The surface this binder covers is made mostly of loops, where aromatic side chains lie near a few lysines and other polar groups, with a short stretch of strand alongside. It belongs to a lipocalin/cytosolic fatty-acid binding domain-containing protein from Campylobacterales.

Target sequence: MLELIGMIDLERYGGEWLEMARKPFYFQNKCIASKALYNDIEYKDGKPYKIKVRNSCVTKQGKINVSDGKAKIVGADNRSLSVSFSFFTDWMRKPNYEVLYLDKDYSQAVIGTLNKKYLWILSRKVLDRSAIEKLLEKAKAMGYDTTDIIYDDWEMLKQIKPSFLGI

The starting design, an 83-residue minibinder: SMEELREVAELAKKEGELAIPLLIKYGKLEDAKDLTELLEKVMNLVNNPEKFDEDDFVEYVSMAVFLADNFYYDHGMPIPYLQ

Computed backbone of the complex, before any changes:
Amino acid sequence: MLELIGMIDLERYGGEWLEMARKPFYFQNKCIASKALYNDIEYKDGKPYKIKVRNSCVTKQGKINVSDGKAKIVGADNRSLSVSFSFFTDWMRKPNYEVLYLDKDYSQAVIGTLNKKYLWILSRKVLDRSAIEKLLEKAKAMGYDTTDIIYDDWEMLKQIKPSFLGI
Amino acid sequence: SMEELREVAELAKKEGELAIPLLIKYGKLEDAKDLTELLEKVMNLVNNPEKFDEDDFVEYVSMAVFLADNFYYDHGMPIPYLQ
Repeated sequence: MLELIGMIDLERYGGEWLEMARKPFYFQNKCIASKALYNDIEYKDGKPYKIKVRNSCVTKQGKINVSDGKAKIVGADNRSLSVSFSFFTDWMRKPNYEVLYLDKDYSQAVIGTLNKKYLWILSRKVLDRSAIEKLLEKAKAMGYDTTDIIYDDWEMLKQIKPSFLGI
Repeated sequence: SMEELREVAELAKKEGELAIPLLIKYGKLEDAKDLTELLEKVMNLVNNPEKFDEDDFVEYVSMAVFLADNFYYDHGMPIPYLQ
């Protein structure tokens, strides 16, 4: 759990992440399954400065919702990001995306917020429930309330919009 | 700065005030009520500096803009602040 992640290699962290589970989040209320894409790292003075974010999901009706935004790197270890999806929040520098756990292979991650109100379990591939629960236990050990977890329904997604998984 | 935050709030209020009567016209009464309440919360934060909480401000603004933009998008309408 308290593995020394050290500085996160943002090039390795990039690419697609599937959401396995989350705490309630207003902007995802209609989503049955979600994914994120992080790419196009910008550098300033040789250090990573900004990364492009695309969040997308599928609703029960099969509609794909997409939000494009950007993340600013906050602090020195690349673990804290300030993510904005709107002109109205582009001024923000306070972190709202904290990498709480990242395995050594960059294949599973636990993401939270400073106030512990929000939580996401991310993986490169769809995980079974027991694997998801192990990641949630890490969040619980860090003080997150995990009694209200919403699990992404990748089985339903495969039935209604398999192209979202590239199948 | 608080000046920049007030500018953001006023822009969000203007966009939301355009959307509210349309939400009502299209029968989205719960969304119209939610948007109205969110804009009130945004303005209360900027008008009461002793109560100001940046996390609340960002959350309320983001929710308000999300409601309005999704309505415009779902109905093929141009988003006003992008004009």

All structures and outcomes here are computed from models of the interface, and none is measured. Each variant is made from the baseline, the best design so far, and compared with it.

What happens with A12L, in the binder's first helix?

Prediction: The change is expected to help. Ala12 already touches the target's Phe88, and leucine keeps that partner, probably covering more of the ring with its larger nonpolar side chain. Leu12 joins the baseline.

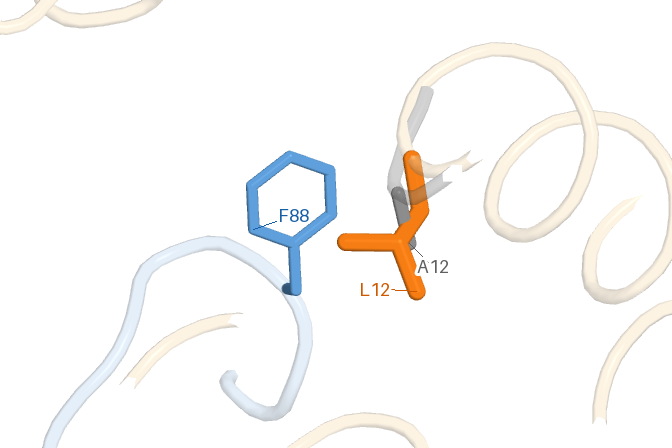
A12L beside Phe88, with the old side chain in gray, the new one in orange and the target residue in blue. The close-ups each come from a single predicted structure, whose polar contacts are dashed; only those that persist from model to model count as bonds in the text.

What about E4K and L5Y in helix 1, together with L67I in helix 3?

Prediction: Together they are expected to help greatly. Glu4 has no consistent partner, whereas Lys4 lies against the target's Trp91, as does Tyr5 in place of leucine. Position 67 only grazes the target's Tyr26 either way. Trp91 also gains the binder's Val8 and loses Glu54, Phe57 and Val58, so its contacts shift from helix 3 to helix 1. A lysine chain and an aromatic ring may cradle tryptophan well, but no single change can take the credit. All three carry forward.

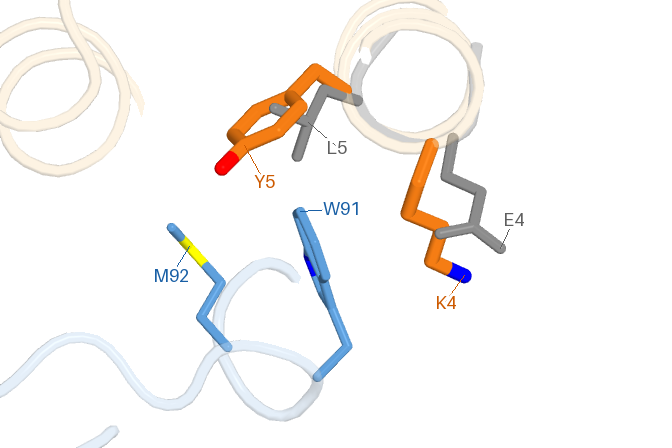
L5Y and E4K with the target's Trp91 and Met92.

How does the binder fare with V8I and L11R in helix 1, plus F66A in helix 3?

Prediction: This combination is expected to hurt badly. Ile8 keeps the target's Phe88 and Trp91, and Arg11 keeps Phe87 and Phe88. Ala66 retains Phe27 but cannot reach Tyr26. Removing a ring or placing a charge against nonpolar groups could each be costly, and this variant cannot separate them. The baseline stands.

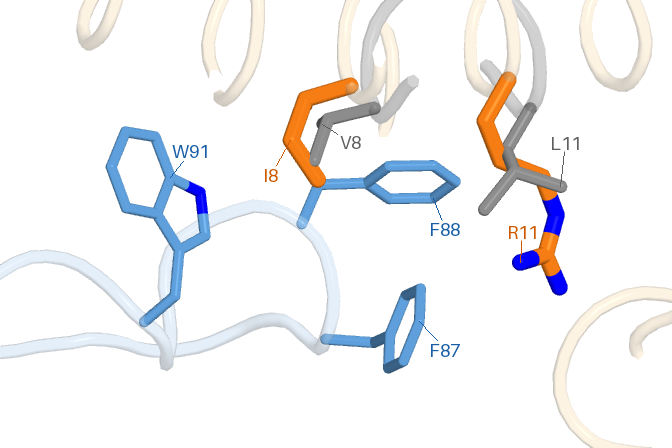
V8I and L11R with the target's Phe87, Phe88 and Trp91.

What does A68M do in helix 3?

Prediction: It is expected to make little difference. Neither alanine nor methionine makes a lasting contact with the target here, and the binder's Tyr81 loses touch with the target's Phe87. Ala68 stays.

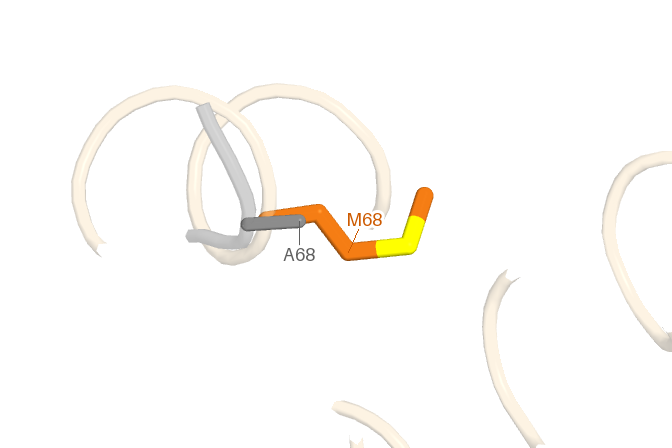
A68M, with no target residue close enough to be drawn.

And M63R, on the same helix?

Prediction: The expected effect is roughly neutral. Arginine rests against the target's Tyr26 and Phe27 just as methionine does, perhaps because its long stem offers similar packing. The hydrogen bond from the binder's Glu59 to the target's Tyr118 disappears without an evident net cost. The baseline keeps Met63.

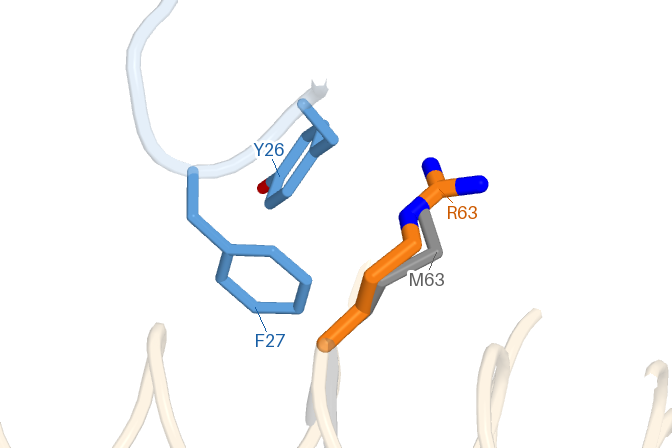
M63R beside the target's Tyr26 and Phe27.

What follows from Y81F, in the loop near the binder's C terminus?

Prediction: Removing the hydroxyl is expected to hurt. Either ring contacts the target's Phe87 and Phe88, and the binder's Val61 even gains a contact with Phe88. The contacts do not explain the decline, and Tyr81 remains.

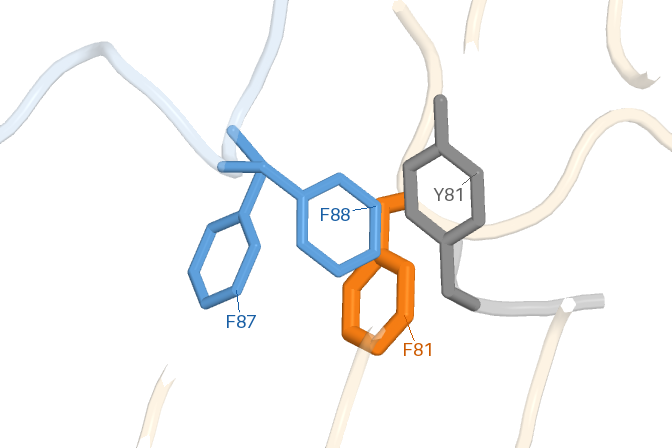
Y81F beside the target's Phe87 and Phe88.

What if F66Y adds a hydroxyl in helix 3?

Prediction: This is expected neither to help nor to hurt. Tyrosine meets the target's Tyr26 and Phe27 as phenylalanine does, which suggests that either ring suits this aromatic pair. Phe66 is retained.

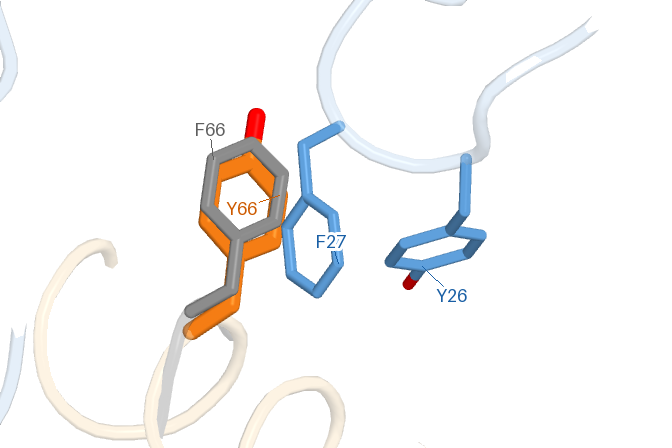
F66Y with the target's Tyr26 and Phe27.

How does helix 1 respond to V8F?

Prediction: Phenylalanine is expected to hurt. It keeps valine's contacts with the target's Phe88 and Trp91 and adds Phe87. The ring may be too bulky to sit comfortably among them, since reaching another residue need not mean a better fit. Val8 stays.

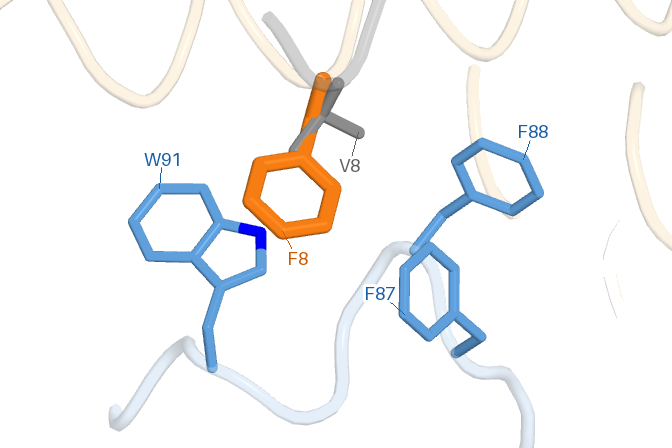
V8F with the target's Phe87, Phe88 and Trp91.

What comes of V65S, in helix 3?

Prediction: Serine is expected to help. Valine offers only nonpolar contact with the target's Phe88, while serine still touches that ring and forms a hydrogen bond to the target's Ser86. The binder's Val61 and Leu82 also come against Phe88 and Phe87, respectively. A small polar side chain plausibly finds a partner while letting its neighbours settle closer. Ser65 enters the baseline.

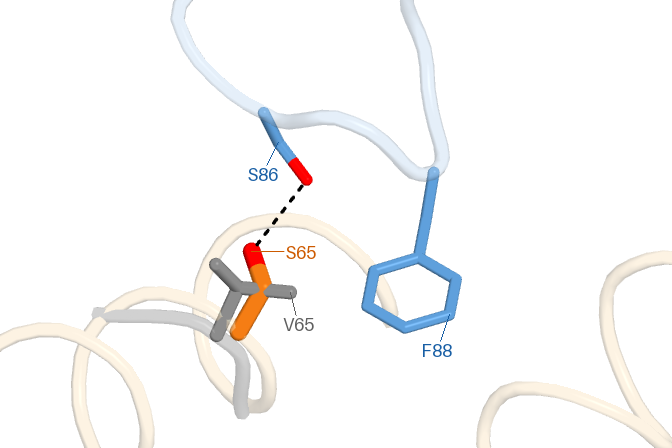
V65S with the target's Ser86 and Phe88.

What about S65P at that same position?

Prediction: The change is expected to hurt severely. Proline still touches the target's Phe88, but the bond to Ser86 is gone, along with the contacts just gained by Val61 and Leu82. Lacking a backbone NH, proline may also distort helix 3. A renewed contact between the binder's Phe57 and the target's Trp91 does not compensate, so Ser65 remains.

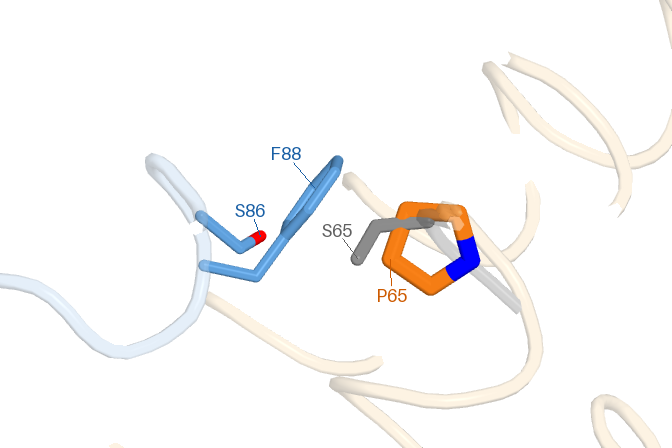
S65P beside the target's Ser86 and Phe88.

How does D55L, early in helix 3, turn out?

Prediction: Leucine here is expected to hurt a great deal. Asp55 forms a salt bridge with the target's Lys94. Leucine touches Lys94 and Asn115, and the binder's Ile67 gains contact with the target's Tyr26, but the charge pairing is lost, which is the likely cost. The baseline keeps aspartate.

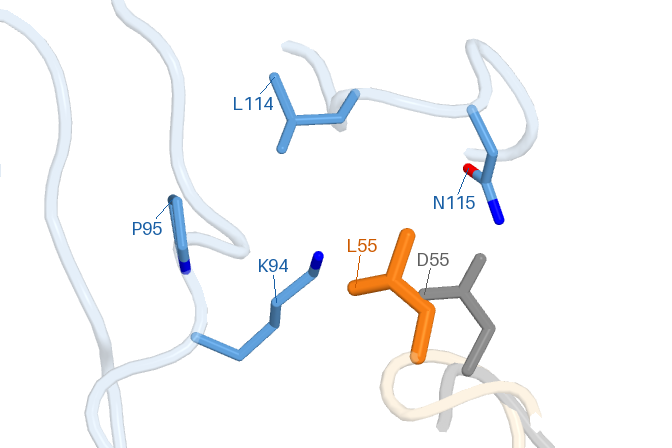
D55L with the target's Lys94, Pro95, Leu114 and Asn115.

What does A68M do on the current baseline?

Prediction: This time it is expected to help. Where Ala68 has no regular partner, Met68 now reaches the target's Phe88, although the binder's Asp74 loses its salt bridge to the target's Lys63. The only sequence difference from the earlier A68M variant is serine at position 65, so replacing valine may have opened a path to the ring. Met68 carries forward.

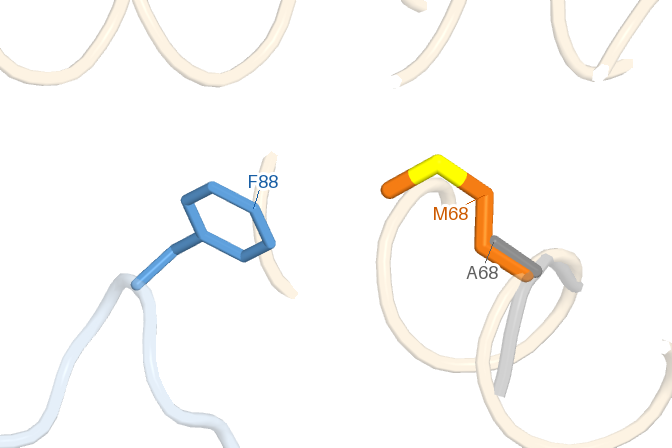
A68M beside the target's Phe88.

What is the effect of F66V, nearby in helix 3?

Prediction: It is expected to hurt sharply. Valine keeps the target's Phe27 but loses Tyr26, and the binder's Glu59 loses its hydrogen bond to the target's Tyr118. Since tyrosine is tolerated here and alanine also loses Tyr26, the position seems to need a ring that spans both partners. Phe66 stays.

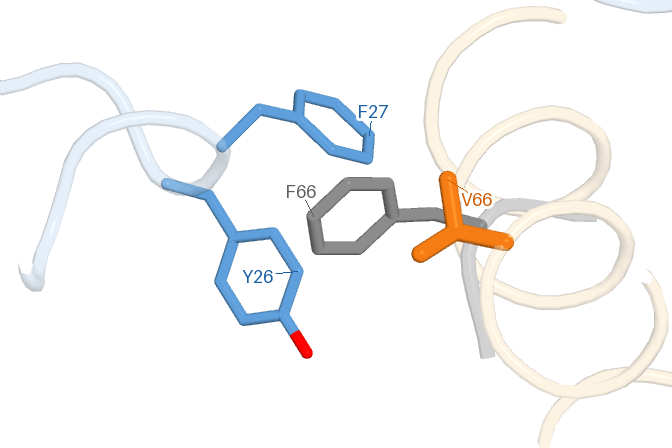
F66V with the target's Tyr26 and Phe27.

And S62L, one helical turn away?

Prediction: The larger side chain is expected to hurt. Serine touches the target's Phe27, and leucine reaches Thr89 as well. However, the binder's Phe66 parts from the target's Tyr26, and Glu59 no longer bonds to Tyr118, suggesting that the added bulk displaces neighbouring contacts. Ser62 is retained.

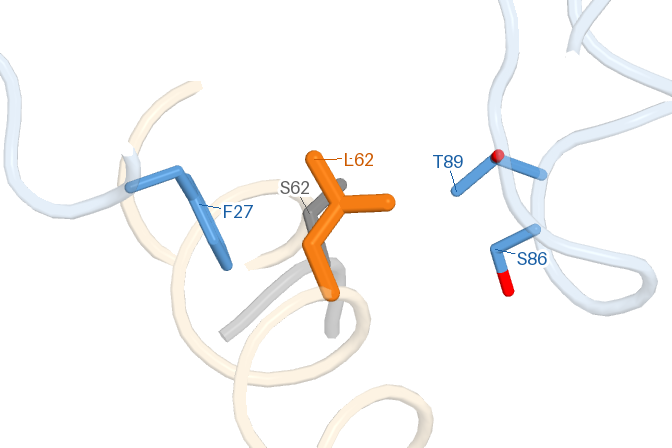
S62L with the target's Phe27, Ser86 and Thr89.

What happens with D55I, back near the start of helix 3?

Prediction: Isoleucine is expected to hurt greatly. In this baseline, Asp55 has both its salt bridge to the target's Lys94 and a hydrogen bond to Asn115. Isoleucine trades them for packing against Thr113, Asn115 and Tyr118, while the binder's Phe66 loses the target's Tyr26. As with leucine, nonpolar contact appears a poor substitute for the charge pair. Asp55 remains.

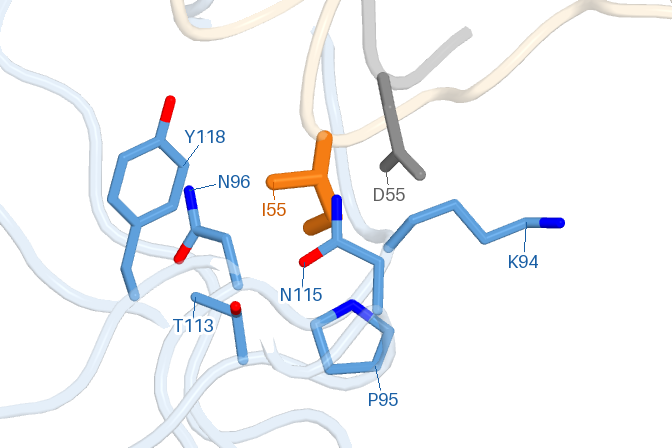
D55I with target residues including Lys94, Thr113, Asn115 and Tyr118.

The best design overall carries E4K, L5Y, A12L, V65S, L67I and A68M. It is predicted to be far better than the start, and its interface is modelled with confidence.

Final sequence: SMEKYREVAELLKKEGELAIPLLIKYGKLEDAKDLTELLEKVMNLVNNPEKFDEDDFVEYVSMASFIMDNFYYDHGMPIPYLQ

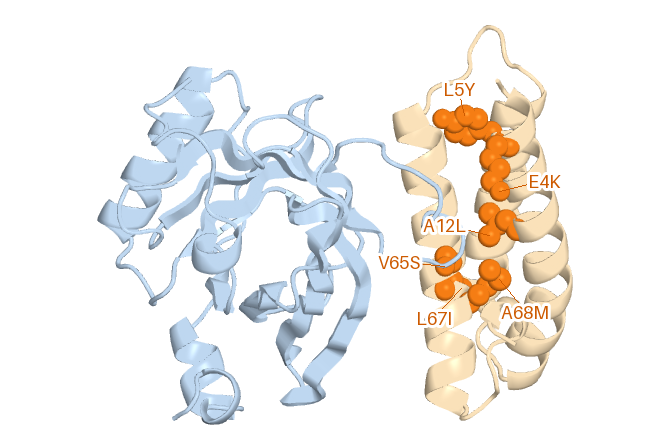
The whole final complex, with the target in pale blue, the binder in pale orange and side chains that differ from the start as orange spheres.

What, then, does this target want from a binder? Around its Phe87 and Phe88, the predictions favor a fitted, largely nonpolar cover from the binder's Val8, Leu11, Leu12, Val61, Met68, Tyr81 and Leu82. They favor serine at binder position 65 to bond with the target's Ser86, and Met68 helps alongside that serine but not alongside valine. The binder's Lys4 and Tyr5 lie against the target's Trp91, though their benefit is seen only as a group with L67I.

Against the target's Tyr26 and Phe27, the predictions favor an aromatic ring at binder position 66, a small residue at 62, and either methionine or arginine at 63. At the polar edge, they favor aspartate at binder position 55 facing the target's Lys94, while the binder's Glu59, never itself varied, pairs with Lys117 and Tyr118. They weigh against a nonpolar replacement at 55, proline at 65, loss of the ring at 66, phenylalanine at 8, leucine at 62 and removal of the hydroxyl at 81.